Designing a minibinder against the ribonuclease P protein

Our target is the protein component of ribonuclease P from Bacteroidota, part of the enzyme that trims the 5′ end of precursor tRNA. The sequence we use may be a single domain of it.

Target sequence: MRETLPKSEILRSKNTIDLLFKSGTALEEKPIKLLYLLFENTTGIEVGFTVPKKCFKKAHQRNLLRRRMKESFRKNKKHILPHLLSKNIQLKIFFIYTSSQTTDYKTIEHKIIVLLQRLIKVV

We begin with this 64-residue minibinder: QEYYYDPTDEEVLDFFADIEFVNPDGEYEKGTPEVIARFFGIDEEELISFMKKFYNLIMYLVEN

Predicted structure:
């Protein structure tokens, strides 16, 4: 089992972790917030999707919203991937659902598209 | 930023296990401690402390 990170990855993470806790690194298009970590000299994208139990107690409701966000990202990641390759950067993105009300797929997809467009402009 | 709750280790682990991660190959990964450490680039020695801080950040962002 790999239990440690290479020193170069550890150093890059330490340099960006404090930025994660600054409000300036969070993008918002209600009901979704986006956090990201940026790594240089490599390319790629990884994502995490969360619908906190505070917002929805029933697992099937959280699963539904996670699936909507995941599918929206999957269909629209093509809009950011060329930018990452061109800049030789890697992103690790975290999507957070922040409402206690459900949101339909079309609205979620629109919000994720806007978030990705805004992300391109800052990275 | 204000962290308004000190979650137990179990609460934090459950929170991350409920996250859906997708790796660079497009494959689903469960939010295990190993996946979290790799995703965020955190040393194992600091992992629980980071996870608690991140949990509180998420709860803050949900409310604000």
């Amino acid at each position: 089992m790999r239990e440690t990170l290479p020193k170069s990855e550890i150093l890059r993470s330490k340099n960006t972790i404090d930025l994660l806790f600054k409000s300036g690194t969070a993008l918002e298009e209600k009901p979704i917030k986006l956090l990201y970590l940026l790594f240089e000299n490599t390319t790629g994208i990884e994502v995490g999707f969360t619908v906190p139990k505070k917002c929805f107690k029933k697992a099937h409701q959280r699963n539904l919203l996670r699936r909507r966000m995941k599918e929206s990202f999957r269909k629209n990641k093509k809009h950011i991937l060329p930018h990452l390759l061109s800049k030789n950067i890697q992103l690790k993105i975290f999507f957070i659902y922040t409402s206690s009300q459900t949101t339909d797929y079309k609205t979620i997809e629109h919000k994720i598209i806007v978030l990705l467009q805004r992300l391109i402009k800052v990275v | 930023q204000e962290y308004y709750y000190d979650p137990t280790d179990e609460e934090v682990l459950d929170f991350f296990a409920d996250i859906e991660f997708v790796n660079p190959d497009g494959e689903y990964e469960k939010g295990t401690p190993e996946v979290i450490a790799r995703f965020f680039g955190i040393d194992e020695e600091e992992l629980i402390s980071f996870m608690k801080k991140f949990y509180n950040l998420i709860m803050y962002l949900v409310e604000n």

The site centers on the target strand around Val47 and Phe49, which pairs with the binder's first strand. Nearby, the target offers a hydrophobic surface that includes Leu20, Leu35, Phe94 and Ile96, and a basic patch of Arg62, Arg66 and Lys70.

All the structures and binding outcomes here come from a model, and none is measured. Each mutant carries substitutions in the binder and is compared with the reference, our best design up to that point.

1. We open with F39Y and F54M. Phe39 rests against the target's Glu46, Val47 and Lys92, and Phe54 against its Leu20, Leu35 and Phe94. Predicted binding is greatly reduced. Tyr39 adds hydrogen bonds to the target backbone, but Met54 only grazes the surface, and binder Arg38 loses its salt bridge to target Glu46. The new bonds probably cannot repay those losses.

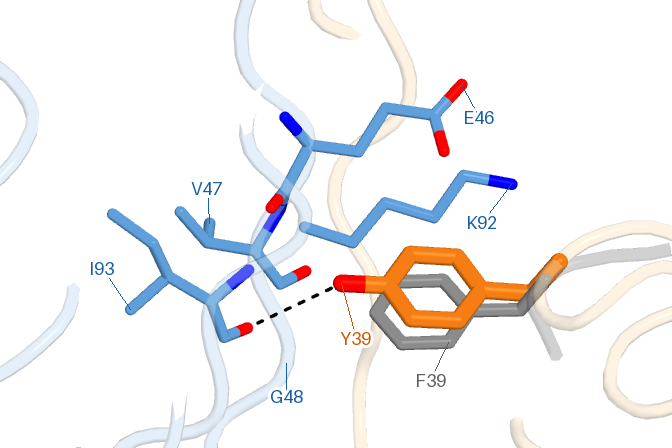
F39Y beside target Glu46, Val47, Lys92 and Ile93, with the old side chain gray, the new one orange and the target's residues blue. The close-ups each come from a single predicted structure, whose polar contacts are dashed; only those that persist from model to model count as bonds in the text.

2. Next come F21I and F40M. Binder Phe21, in the first strand, covers the target's Gly48 and Phe94, while Phe40 brushes its Leu20 and Leu37. This mutant's predicted binding is much reduced. Met40 settles against target Leu37, but Ile21 trades its old partners for target Glu46. A flat ring may cover a glycine better than a branched side chain can.

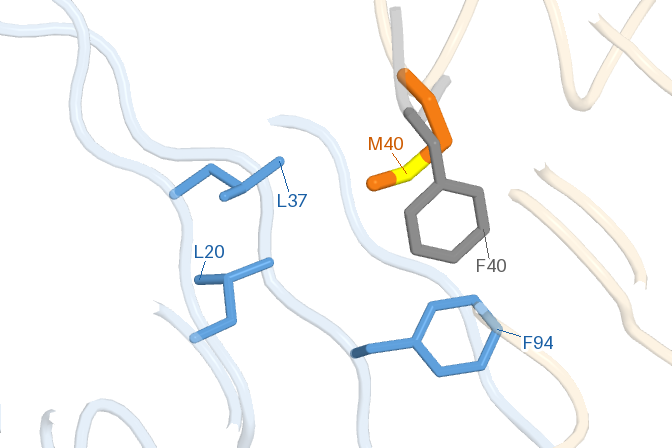
F40M with target Leu20, Leu37 and Phe94.

3. Now consider E20Q with F39H. Glu20 forms a salt bridge with target Lys70, and Phe39 lies along the target's central strand. The pair sharply reduces predicted binding. Gln20 keeps the backbone pairing with target Phe49 but has no charge for the bridge, and His39 loses its packing with target Val47 and Lys92. Either loss could be responsible.

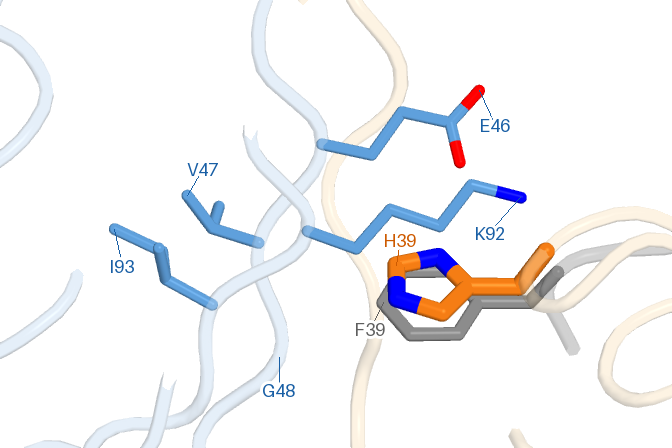
F39H with target Glu46, Val47, Gly48, Lys92 and Ile93.

4. F39W enlarges that same ring, and L57I alters a leucine touching the target's Leu20 and Phe21. Predicted binding is reduced by a wide margin. Trp39 additionally reaches target Phe94, while Ile57 lets go of target Leu20. As with tyrosine and histidine at 39, the salt bridge from binder Arg38 disappears, suggesting that phenylalanine fits this spot closely.

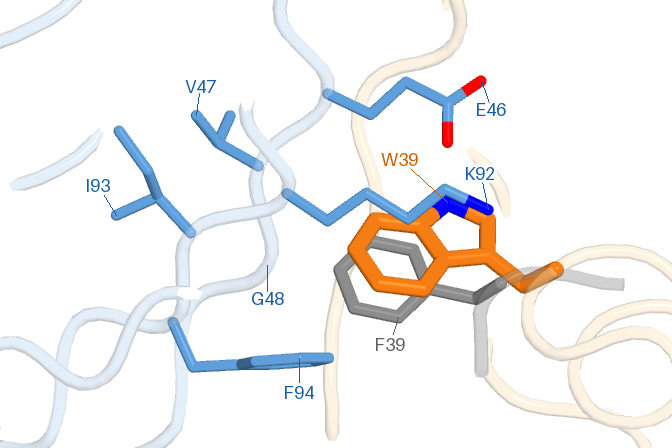
F39W with target Glu46, Val47, Lys92, Ile93 and Phe94.

5. I19S and F54H change two residues that touch target Phe94, with Ile19 also meeting the target's Gly48 and Thr50. Predicted binding is severely reduced, and the model cannot place the binder reliably. We have no new contacts to read, but polar groups are likely a poor match for this hydrophobic surface.

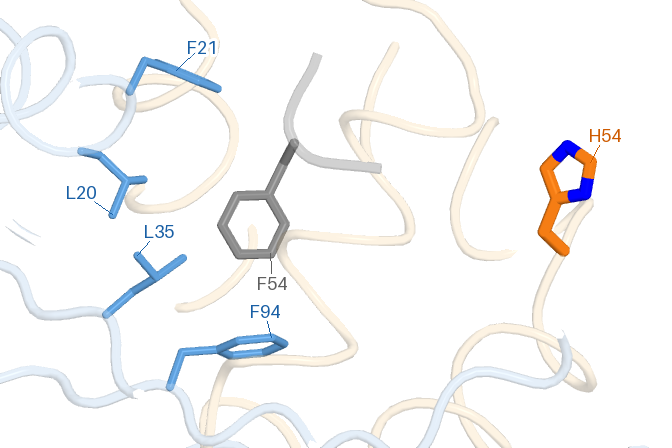
F54H, overlaid on the earlier design's pose, with target Leu20, Phe21, Leu35 and Phe94.

6. Take D18F and E34M. Asp18 makes salt bridges with the target's Arg62 and Arg66, whereas Glu34 has no steady partner. Here predicted binding is heavily reduced, with no dependable pose. Removing the carboxylate that meets the arginines is the likelier cause, though we cannot separate the substitutions.

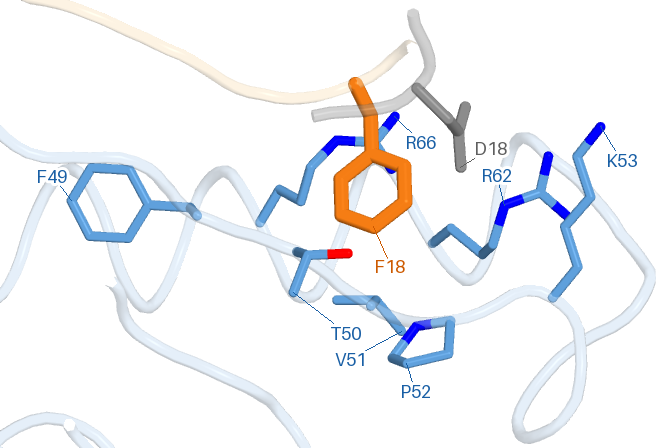
D18F, overlaid on the earlier design's pose, near target Phe49, Thr50, Arg62 and Arg66.

7. Q1E and N64K sit at the binder's ends, where Gln1 has no regular contact and Asn64 just reaches target Lys33. Predicted binding is reduced. The ends engage the target no differently, although binder Ile19 slips off target Gly48. Repulsion between the lysines is possible, but the contacts offer no clear explanation.

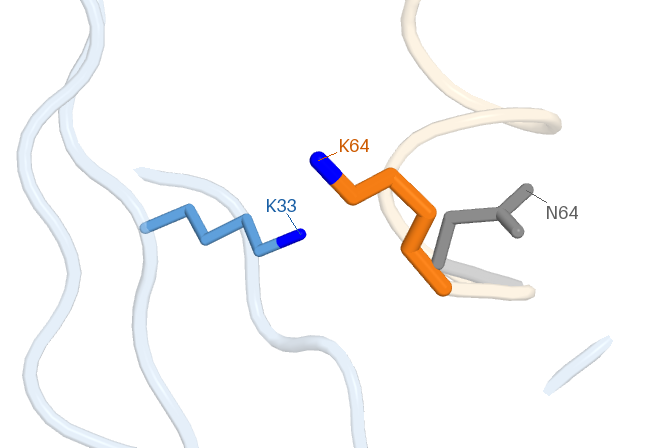
N64K with target Lys33.

8. Y4F and I48L replace a loop residue and a helix residue, neither in steady contact with the target. Predicted binding is essentially unchanged. The new side chains also stay off the interface, which probably explains the tolerance. Binder Asn64 gains a backbone hydrogen bond to target Lys33, but we keep the starting design as the reference.

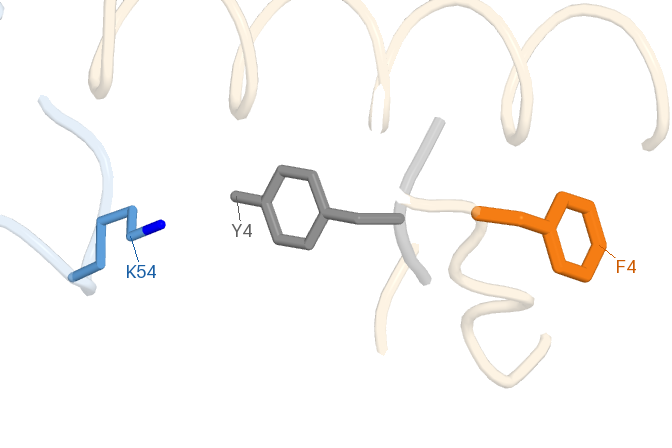
Y4F with target Lys54.

9. We turn to I42Y and I58P. Ile42 leans on target Ile17 from a loop, and Ile58 meets the target's Phe94 and Ile96 from the third helix. Predicted binding is drastically reduced, and no reliable pose emerges. Proline lacks the backbone NH that a helix needs and may distort this one, though the bulkier Tyr42 could contribute.

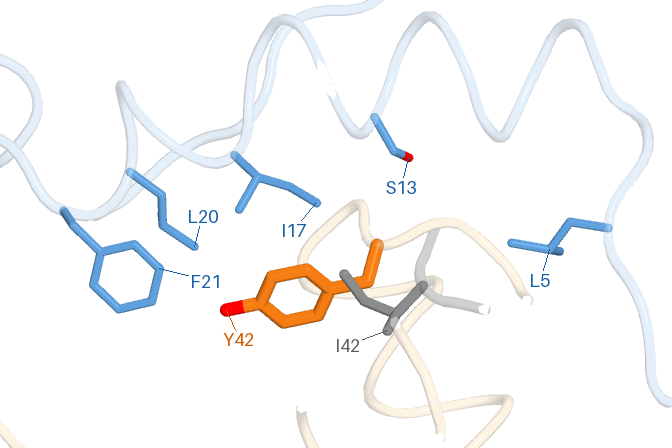
I42Y, overlaid on the earlier design's pose, near target Ser13, Ile17, Leu20 and Phe21.

10. P24E changes a loop proline lying against target Glu46, and I58V shortens the isoleucine on target Phe94 and Ile96. Predicted binding is improved, and this mutant becomes the reference. Glu24 touches target Gly44 and hydrogen-bonds to target Gln90, while Val58 keeps hold of target Ile96. The added contacts may outweigh the repulsion between Glu24 and target Glu46, but neither substitution is tested alone.

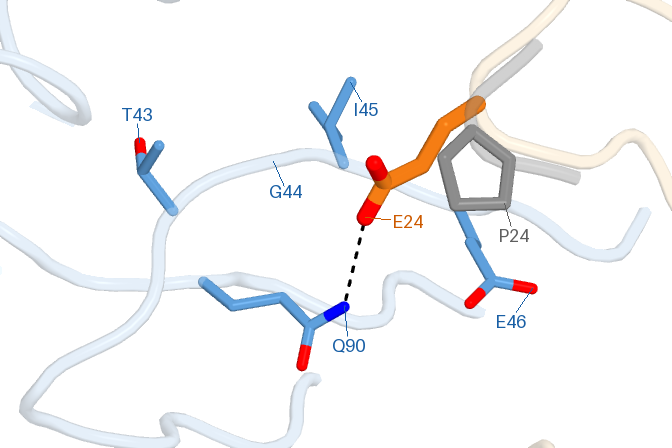
P24E with target Thr43, Gly44, Glu46 and Gln90.

11. On that background, E20D shortens the acid paired with target Lys70, and F54Y adds a hydroxyl to the ring on target Leu20, Leu35 and Phe94. The result is greatly reduced predicted binding. Asp20 bridges to both Arg66 and Lys70 of the target, but Tyr54 loses target Leu20. Together with the methionine and histidine mutants, this hints that position 54 prefers a wholly nonpolar ring.

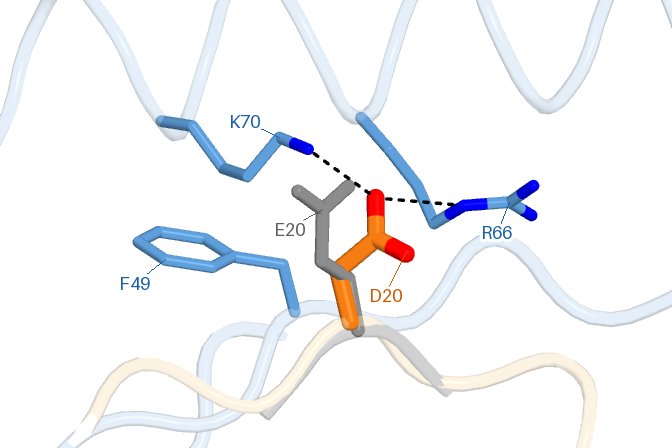
E20D with target Phe49, Arg66 and Lys70.

12. Our next pair is V22A and G41N. Val22 pairs its backbone with target Val47 and also contacts target Phe49 and Lys70, while Gly41 skims target Ser13. Predicted binding is strongly reduced. Ala22 retains the pairing without the side-chain packing, Asn41 adds little, and binder Glu24 loses its bond to target Gln90. Alanine is probably too small here.

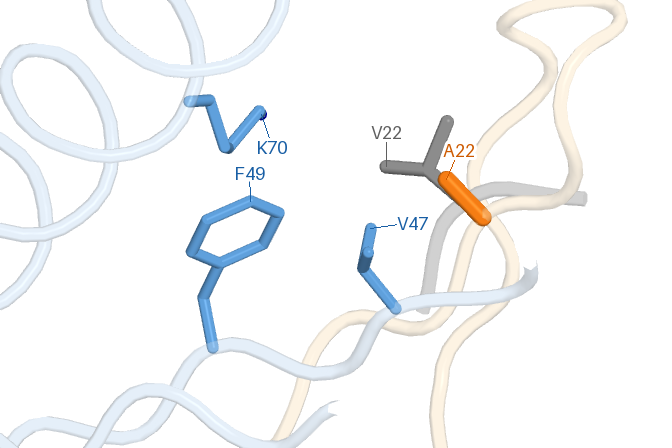
V22A with target Val47, Phe49 and Lys70.

13. E20H replaces the partner of target Lys70, and L57M a leucine now touching the target's Phe21 and Leu35. Predicted binding is reduced, though less steeply than in the other mutants at position 20. His20 hydrogen-bonds to target Arg66 and Lys70, and Met57 adds target Leu20. These gains may only partly make up for the missing salt bridge.

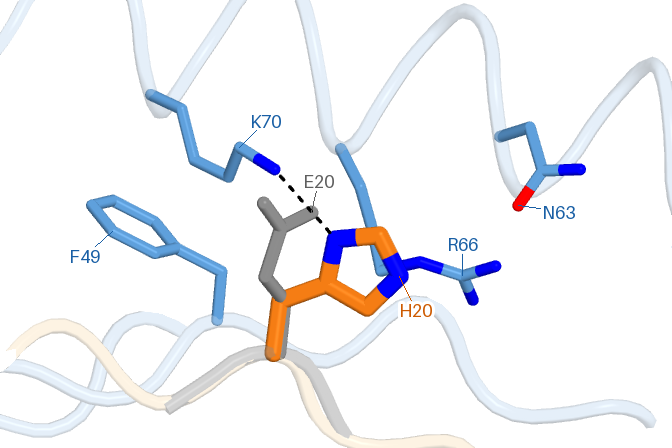
E20H with target Phe49, Asn63, Arg66 and Lys70.

14. Now we try I19T and V22M. Ile19 covers the target's Gly48 and Phe94, and Val22 pairs with its Val47. This greatly reduces predicted binding. The binder shifts, and neither new residue holds a steady contact. Threonine's polarity or methionine's length may upset the strand pairing.

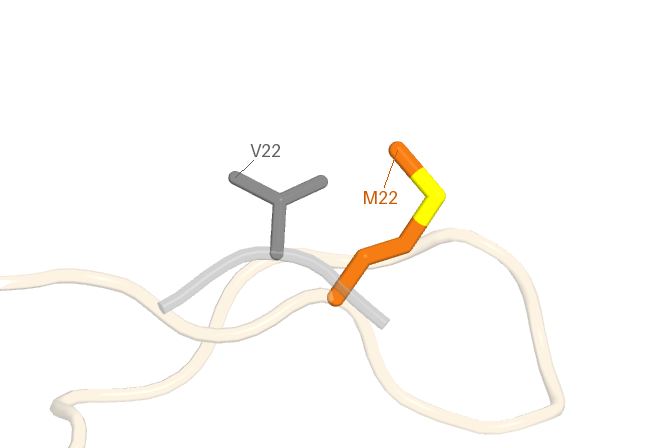
V22M, with the old binder overlaid on the new pose and no target residue near enough to draw.

15. E20Q returns alongside V58A, changing the residues that meet target Lys70 and Ile96, respectively. Predicted binding is much reduced. The pose moves, Gln20 lies against target Arg66 without a salt bridge, and Ala58 hardly reaches target Ile96. Although valine serves at 58, alanine may leave too large a gap.

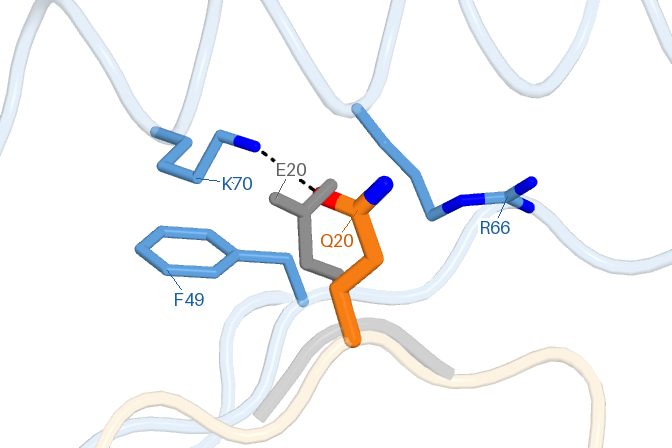
E20Q with target Phe49, Arg66 and Lys70.

16. I19V trims the residue on target Gly48 and Phe94, and Y28E replaces a second-strand tyrosine with no steady contact. Predicted binding is improved, and we carry both into a new reference. Val19 preserves the hydrophobic contacts, and Glu28 forms a salt bridge with target Lys70. That bridge is a plausible source of the gain, though valine may help too.

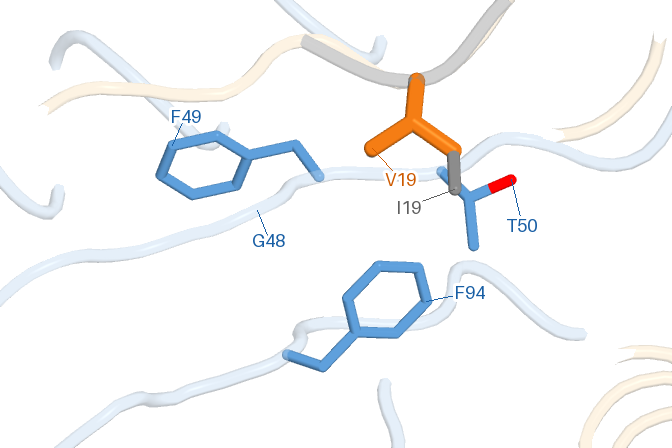
I19V with target Gly48, Phe49, Thr50 and Phe94.

17. F21T changes the binder ring on target Gly48 and Phe94, and P33F a second-helix proline with no regular partner. Predicted binding is reduced. Phe33 finds no partner either, and Thr21 keeps target Gly48 but loses target Phe94. Isoleucine also loses Phe94 from this position, so the ring's reach probably matters.

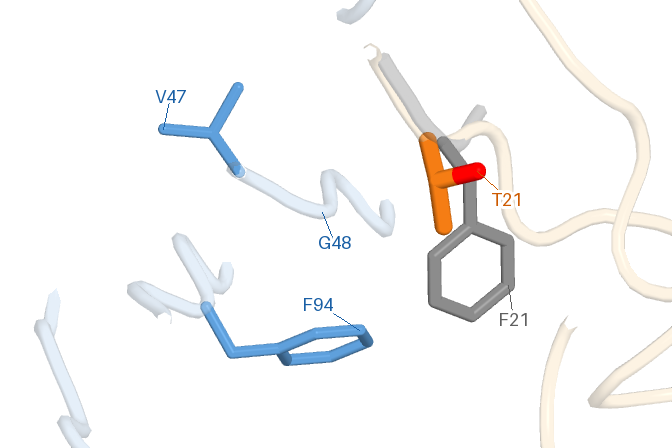
F21T with target Val47, Gly48 and Phe94.

The best design overall is mutant 16, carrying I19V, P24E, Y28E and I58V. Its predicted binding is greatly improved over the start, and the model is confident in its interface.

Final sequence: QEYYYDPTDEEVLDFFADVEFVNEDGEEEKGTPEVIARFFGIDEEELISFMKKFYNLVMYLVEN

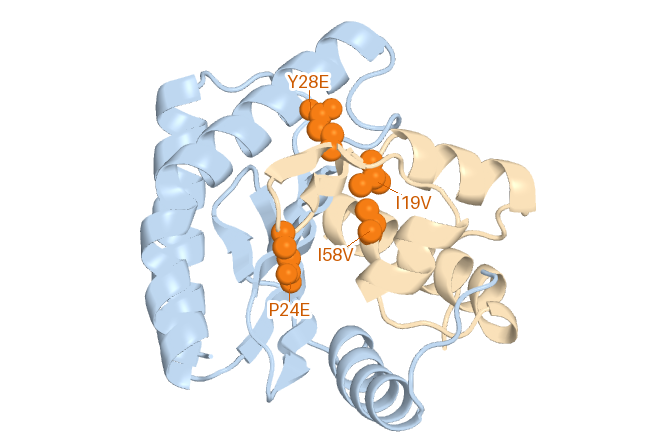
The final complex, with the target pale blue, the binder pale orange and the side chains that differ from the start as orange spheres.

So what does this target want? Since the substitutions come in pairs, our reading of each position is an inference. The predictions favor a binder strand paired with target Val47 and Phe49, with valine or isoleucine at 19, phenylalanine at 21 and valine at 22. They favor phenylalanine at binder positions 39 and 54, leucine at 57 and a branched hydrophobic residue such as valine at 58. Around that core, they favor acids facing the basic patch, with Asp18 at the target's arginines and Glu20 and Glu28 at its Lys70, along with Glu24 reaching its Gln90.

They disfavor polar groups at binder positions 19 and 54, other rings at 39, alanine at 22 or 58, proline in the third helix, and loss of the charge at 18 or 20. A new contact seems most useful when it leaves the strand pairing and hydrophobic core intact.